# Fitting a nanobody to an SCP2 domain

The surface this nanobody covers is a mostly helical patch on an SCP2 sterol-binding domain-containing protein from Actinomycetes. One stretch offers threonine, valine, methionine and alanine, with a polar loop leading into it. Another offers a pair of leucines beside a glutamine and an alanine.

Target sequence: MASDTQKPKFGTVEVYELLANILNADPKWRDLAKPISYTMVYAYTAPIDKRFLLKFHQGEVVEVRDLLPGEEATADFVISGAPMVWRDLIQQKLSPTVAMASGKVKIKGSQAALLRHMKRFNYLISQLCSMDLEFS

Starting nanobody: EVQLQESGGGLVQAGGSLRLSCAASGSTSSIVMHGWYRQAPGKQREVVAVIFSNGLIIYVDSVKGRFTISRDNAKNTVYLQMNSLKPEDTAVYYCNVVLDGPYDLEEWGKGTLVTVSS

Computed backbone of the complex, before any changes:
Amino acid sequence: MASDTQKPKFGTVEVYELLANILNADPKWRDLAKPISYTMVYAYTAPIDKRFLLKFHQGEVVEVRDLLPGEEATADFVISGAPMVWRDLIQQKLSPTVAMASGKVKIKGSQAALLRHMKRFNYLISQLCSMDLEFS
Amino acid sequence: EVQLQESGGGLVQAGGSLRLSCAASGSTSSIVMHGWYRQAPGKQREVVAVIFSNGLIIYVDSVKGRFTISRDNAKNTVYLQMNSLKPEDTAVYYCNVVLDGPYDLEEWGKGTLVTVSS
């Protein structure tokens, strides 16, 4: 689409910075996510080897970070997968539940608690899918 | 499209047992997660037990060791065996499936009431 500032590169923190702005401005997200205050880490294994932290307070994203290699970070959930798996999720070639069912993502944190929040996670992935991302 | 039919709820005394059934019909080969959630009065709906198509099973901690989820693939039916029931297990139990696809598409049963008296 027309805004070139809206085409962040897959596997970079700019994707999650744009996502945070979209979610915070979205009344449907704000209502859906009102009860949540937790920290998520989205981890991309090699060759990207990046961890992106999003902190939520009552549904609002209040912090987005590109974690340094080896940096300790407290998170309620860490979702890890290969870059191809993340690409497939974002391009709607793989649903989050199928990714869990096939073992393509690994989750650190309470799996039962994550399932409680799956509707919010699915919503978040759908917003990532709607972004015009550069995959080169 | 998947339709869900639940059965097995009822009134039982503490320490007793119930077995819930959820039969799925329609496009059942697309199911990637099948299981049970519950909603107690004044509380939010929570996962109880789910079984994924790859065999992964997740239980909420409060039911581990007391509840067992199982699946009969020939009947496309998931069972929840609930033993050693406690009053805090009182809730409406909902069958849930997630379908294979580019996004999680859920179907829910109408719910079946389980009441555990002390």

All structures and binding effects here are computed predictions, with no experimental measurements behind them.

At the start, the nanobody's Val32, Met33, Phe52 and Val98 gather around target Thr97. Its Ile58 rests against target Gln111, Ala112 and Leu115, while its Asp104 hydrogen-bonds to target Ser95, Thr97 and Asn122. These binder residues span all three binding loops, CDR1, CDR2 and CDR3.

Every mutation is in the binder. Each candidate is built from, and compared with, the best design so far, called the parent sequence.

## Candidate 1: Asn32, Tyr98 and Tyr102

What is your verdict on asparagine in place of Val32, with tyrosine in place of both Val98 and Pro102?

Prediction: Unfavourable; binding goes down.

In the parent sequence, Val32 touches target Thr97 and Val98, the binder's own Val98 touches target Thr97, and Pro102 meets target Gln92. The candidate cannot be placed reliably on the target. Added bulk and polarity may disturb the fit, but no single mutation can be blamed.

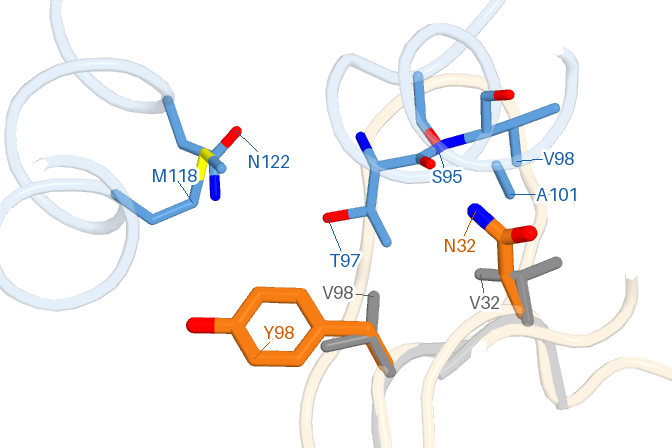
Asparagine in place of Val32 and tyrosine in place of Val98, overlaid on the parent's pose, with old side chains gray, new ones orange and target residues, including Thr97 and Val98, blue. Each close-up shows one of several predicted models, with close polar atoms joined by dashes; the text counts only contacts that most of the models share.

## Candidate 2: Met58, Leu100 and Lys103

Would methionine in place of Ile58, leucine in place of Asp100 and lysine in place of Tyr103 give you a better binder?

Prediction: Yes, a better binder, which becomes the parent sequence.

In CDR2, Met58 lies against target Leu114 and Leu115, where isoleucine met Gln111, Ala112 and Leu115. In CDR3, Leu100 settles against target Val98, which aspartate only grazed, while Lys103 just brushes target Gln92 and Ser95, giving up tyrosine's closer contact with Gln92.

Elsewhere, binder Val50 and Val60 reach target Leu115, and binder Asn54 gains a hydrogen bond to the backbone of target Met100. Binder Asp104 loses its packing and backbone bond with target Thr97. Better burial of the target's leucines is a plausible explanation, though the mutations share the credit.

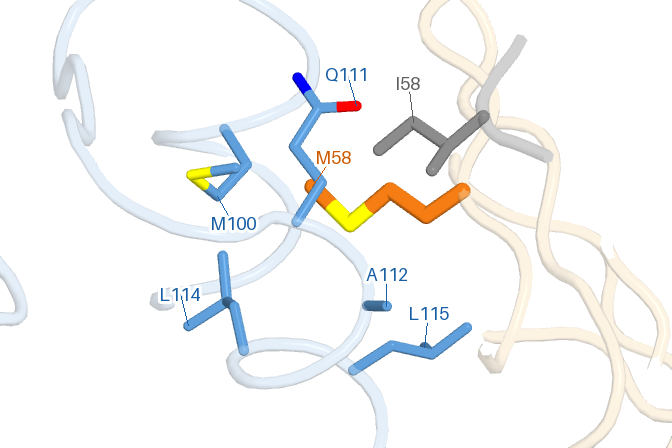
Methionine in place of Ile58, beside target Gln111, Leu114 and Leu115.

## Candidate 3: His102 and Tyr104

Is the candidate with histidine in place of Pro102 and tyrosine in place of Asp104 the better binder?

Prediction: No, it is expected to be far worse.

Binder Pro102 now sits against target Lys93, and Asp104 hydrogen-bonds to target Ser95 and Thr97. No dependable pose emerges once both are replaced. A compact carboxylate suits two neighbouring hydroxyls, so its loss is a likely cause, although losing proline's rigidity could also matter.

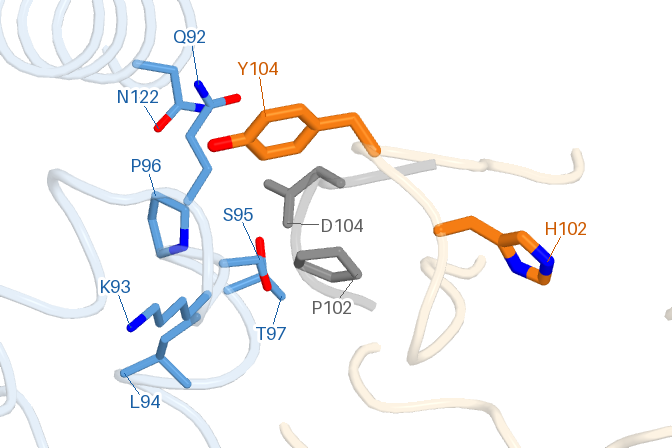
Histidine in place of Pro102 and tyrosine in place of Asp104, near target Lys93, Ser95 and Thr97.

## Candidate 4: Ile32

Consider isoleucine in place of Val32. Does it raise, lower or preserve binding?

Prediction: It lowers binding sharply.

This CDR1 valine nestles against target Thr97 and Val98. Isoleucine adds only one carbon, yet the binding geometry becomes uncertain. With such similar chemistry, a shortage of room is the natural inference.

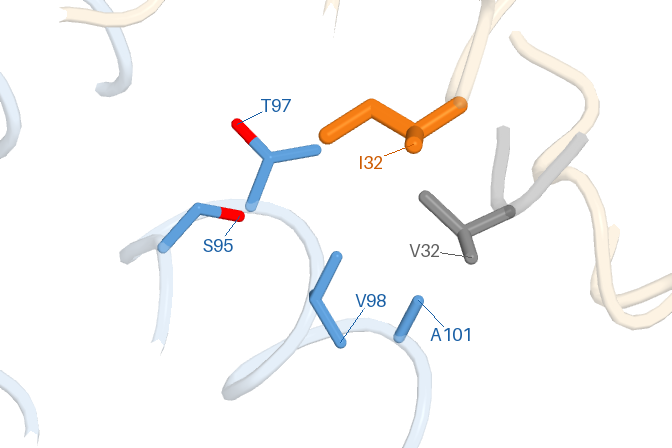
Isoleucine in place of Val32, beside target Thr97 and Val98.

## Candidate 5: Val59 and Val101

Does valine in place of both Tyr59 and Gly101 weaken or strengthen the association?

Prediction: It weakens it.

Binder position 59 only skims target Ala112 and Leu115 with either side chain. Gly101 lightly touches target Ser95 and Val98, whereas Val101 finds no lasting contact.

The neighbouring CDR3 contacts shift. Lys103 gains a hydrogen bond to the backbone of target Gln92 and contact with target Ser95, but Pro102 leaves target Lys93 and Asp104 loses its bond to target Thr97. Replacing a flexible glycine with a branched residue may reshape the loop, though that mutation is not tested alone.

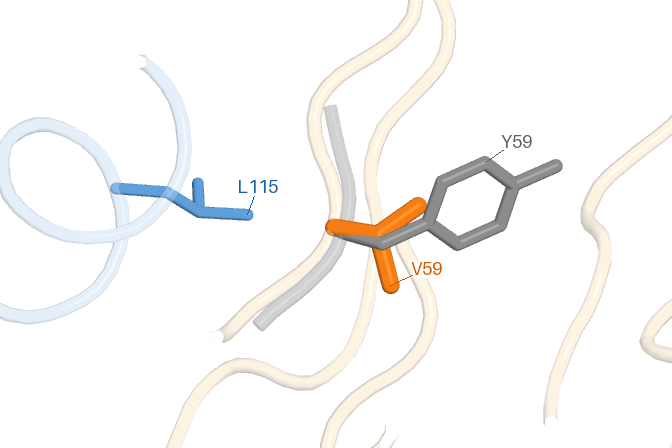
Valine in place of Tyr59, with target Leu115.

## Candidate 6: Tyr52

Is binding impaired by tyrosine in place of Phe52?

Prediction: Not at all; it is enhanced, and Tyr52 joins the parent sequence.

Either CDR2 ring lies across target Thr97, Met100 and Ala101. The added hydroxyl has no evident target partner, but binder Asp104 regains its hydrogen bond to the backbone of target Thr97. The benefit may therefore come from a subtle change in how the nanobody sits.

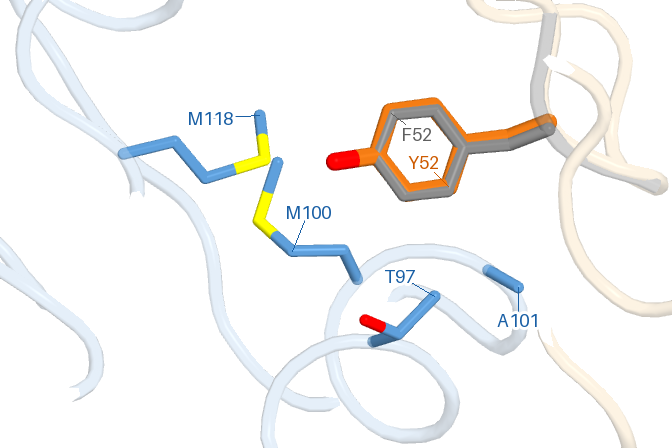
Tyrosine in place of Phe52, beside target Thr97, Met100 and Ala101.

## Candidate 7: Leu98

How would you judge leucine in place of the binder's Val98?

Prediction: Strongly unfavourable; binding goes far down.

This CDR3 valine presses against target Thr97, and the leucine version has no trustworthy pose. Leucine branches one carbon farther from the backbone, a shape that may fit poorly here.

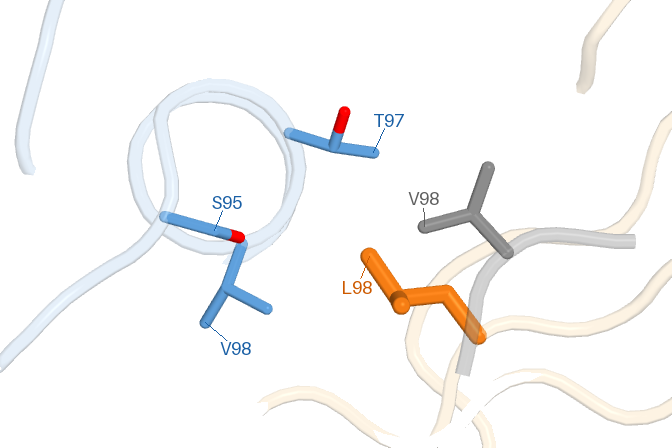
Leucine in place of binder Val98, near target Ser95, Thr97 and Val98.

## Candidate 8: His56

Would ordering histidine in place of Leu56 get you a better binder?

Prediction: No, a much worse one.

Leu56, in CDR2, makes only glancing contact with target Met100 and Gln111. Even so, a polar ring here leaves the complex poorly defined. Such slight contacts do not explain so large a loss.

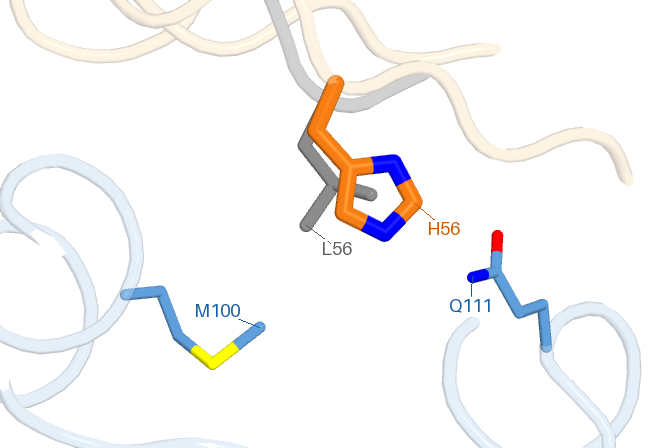
Histidine in place of Leu56, overlaid on the parent's pose near target Met100 and Gln111.

## Candidate 9: Asn56

Does asparagine in place of Leu56 make the better binder?

Prediction: No, it comes out far worse.

Asparagine roughly mimics leucine's branching but ends in a polar amide. The light touch on target Met100 and Gln111 gives way to an uncertain pose, suggesting that shape alone is not enough.

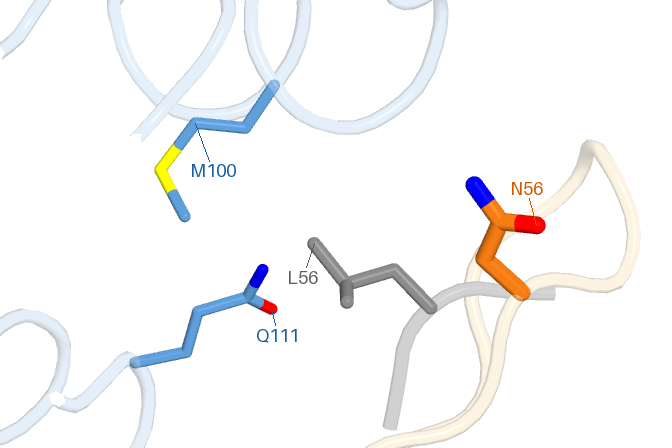
Asparagine in place of Leu56, near target Met100 and Gln111.

## Candidate 10: His52 and Leu103

Consider histidine in place of Tyr52 and leucine in place of Lys103. Does binding rise, fall or hold?

Prediction: It falls steeply.

In the current parent sequence, Tyr52 covers target Thr97, Met100 and Ala101, and Lys103 hydrogen-bonds to target Gln92. Histidine offers a smaller, more polar ring, and leucine's side chain cannot form hydrogen bonds. Either change could explain why no convincing complex appears.

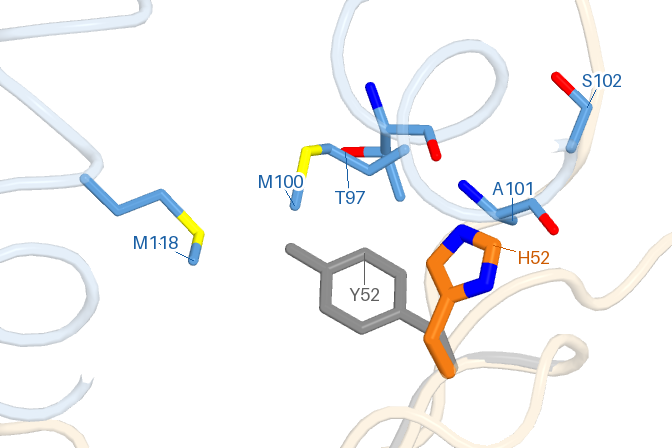
Histidine in place of Tyr52, overlaid on the parent's pose beside target Thr97, Met100 and Ala101.

## Candidate 11: Thr56

Does threonine in place of Leu56 strengthen or weaken the association?

Prediction: It weakens it greatly.

Threonine is shorter and more polar than the leucine that skims target Met100 and Gln111, and again the placement is unreliable. Leucine may shield the edge of the interface or support CDR2's shape, though the contacts establish neither role.

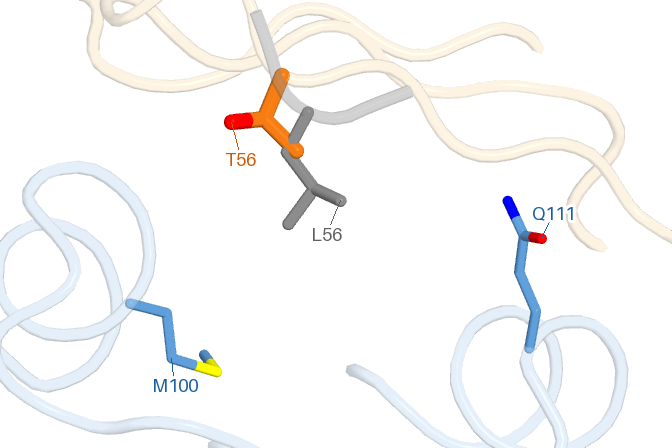
Threonine in place of Leu56, near target Met100 and Gln111.

## Candidate 12: Gln33, Ile98 and Ser101

Is binding impaired by glutamine in place of Met33, isoleucine in place of Val98 and serine in place of Gly101?

Prediction: No, it is roughly preserved. The parent sequence stays as it is.

Binder Gln33 and Ile98 both keep their predecessors' contact with target Thr97, and Ser101 brushes target Ser95 and Val98 as glycine does. Binder Asp104 loses its bond to the backbone of target Thr97, with no clear net cost.

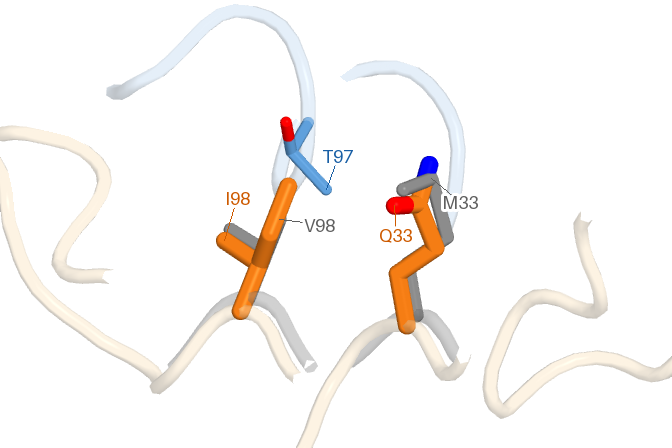
Glutamine in place of Met33 and isoleucine in place of Val98, beside target Thr97.

## Candidate 13: Ile98 and Ser101

What verdict would you give just isoleucine in place of Val98 and serine in place of Gly101?

Prediction: Neutral; binding is about flat, and neither mutation is kept.

The contacts change as in the previous candidate, so Gln33 appears to make little difference in that setting. Isoleucine, like valine, branches right next to the backbone, which may be why binder position 98 accepts it here after faring badly with leucine.

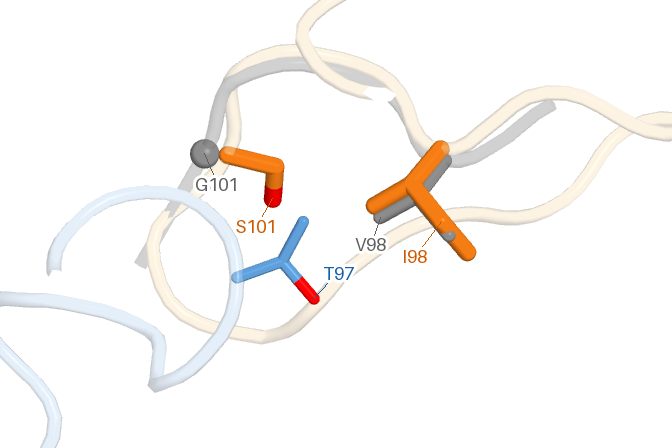
Isoleucine in place of Val98 and serine in place of Gly101, with target Thr97.

## Candidate 14: Gln33 and Asn100

Would glutamine in place of Met33 and asparagine in place of Leu100 improve on the binder you have?

Prediction: Yes, this is a better binder, and both mutations enter the parent sequence.

Gln33 rests against target Thr97 as methionine does, while Asn100 only grazes target Val98, which leucine contacted closely. The contacts do not account for the gain. Glutamine's earlier neutrality hints that Asn100 contributes, but it is not tested alone.

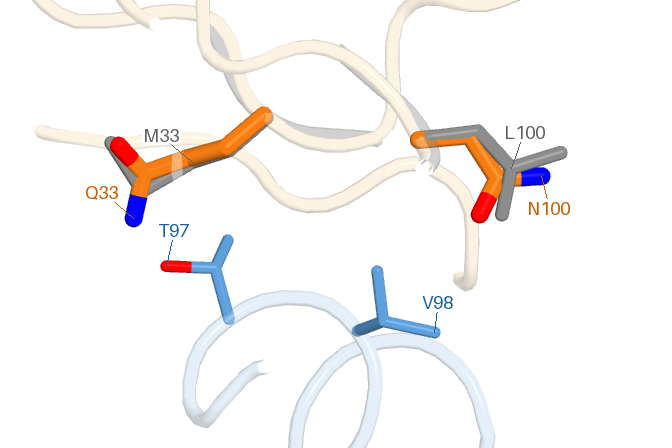
Glutamine in place of Met33 and asparagine in place of Leu100, near target Thr97 and Val98.

## Candidate 15: Val56, Leu101 and Asn103

Is the binder better with valine in place of Leu56, leucine in place of Gly101 and asparagine in place of Lys103?

Prediction: No, it is far worse.

All three original residues make faint contacts: Leu56 with target Met100 and Gln111, Gly101 with target Ser95 and Val98, and Lys103 with target Gln92 and Ser95. The candidate has no well-defined pose. That fits the earlier losses involving position 56 and a bulkier position 101, without singling out either.

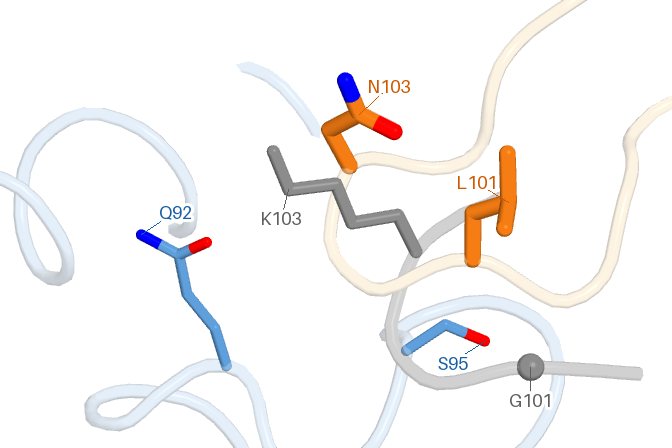
Leucine in place of Gly101 and asparagine in place of Lys103, near target Gln92 and Ser95.

## Candidate 16: Phe58

Consider phenylalanine in place of Met58. Does it raise, lower or preserve binding?

Prediction: It lowers binding severely.

Met58 lies along target Gln111, Leu114 and Leu115, whereas the phenylalanine version cannot be positioned with confidence. Both side chains are hydrophobic, so the likely problem is that a broad, rigid ring cannot follow the surface as methionine can.

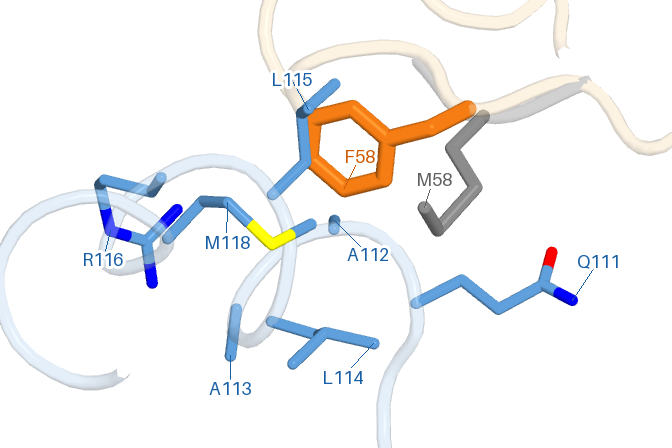
Phenylalanine in place of Met58, overlaid on the parent's pose beside target Gln111, Leu114 and Leu115.

## The resulting design

Candidate 14 is the best overall, with a confidently modelled interface and far better predicted binding than the start. It carries glutamine in place of Met33, tyrosine in place of Phe52, methionine in place of Ile58, asparagine in place of Asp100 and lysine in place of Tyr103.

Final sequence: EVQLQESGGGLVQAGGSLRLSCAASGSTSSIVQHGWYRQAPGKQREVVAVIYSNGLIMYVDSVKGRFTISRDNAKNTVYLQMNSLKPEDTAVYYCNVVLNGPKDLEEWGKGTLVTVSS

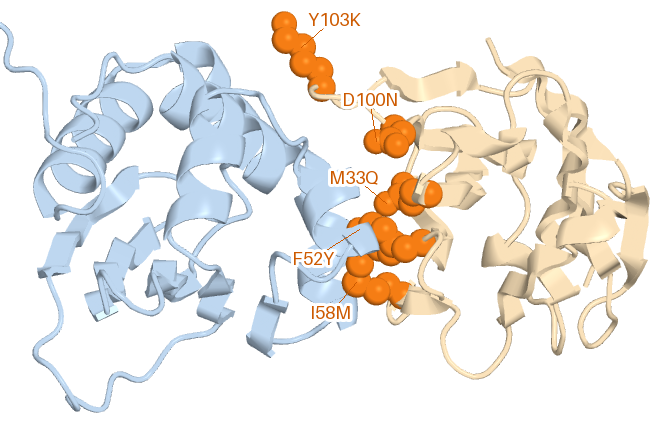
The whole final complex, with the target pale blue, the binder pale orange and side chains that differ from the start as orange spheres.

## What this target wants from a binder

Around target Thr97, the predictions favour a close fit from the binder: valine at 32, glutamine or methionine at 33, valine or isoleucine at 98, and tyrosine at 52. That ring also covers target Met100 and Ala101, whose backbones hydrogen-bond to binder Asn54.

Around target Leu115, they favour nonaromatic, hydrophobic side chains, supplied by binder Met58, Val47, Val50 and Val60, with binder Asp61 against target Ala112 nearby. At the target's polar loop, they favour keeping binder Pro102 against target Lys93 and binder Asp104 bonded to target Ser95 and Thr97.

The predictions argue against isoleucine at binder position 32, leucine at 98, phenylalanine at 58 and polar replacements for Leu56, however peripheral that leucine looks. Less directly, since the mutations come in combinations, they also discourage bulky side chains at 101 and giving up Asp104.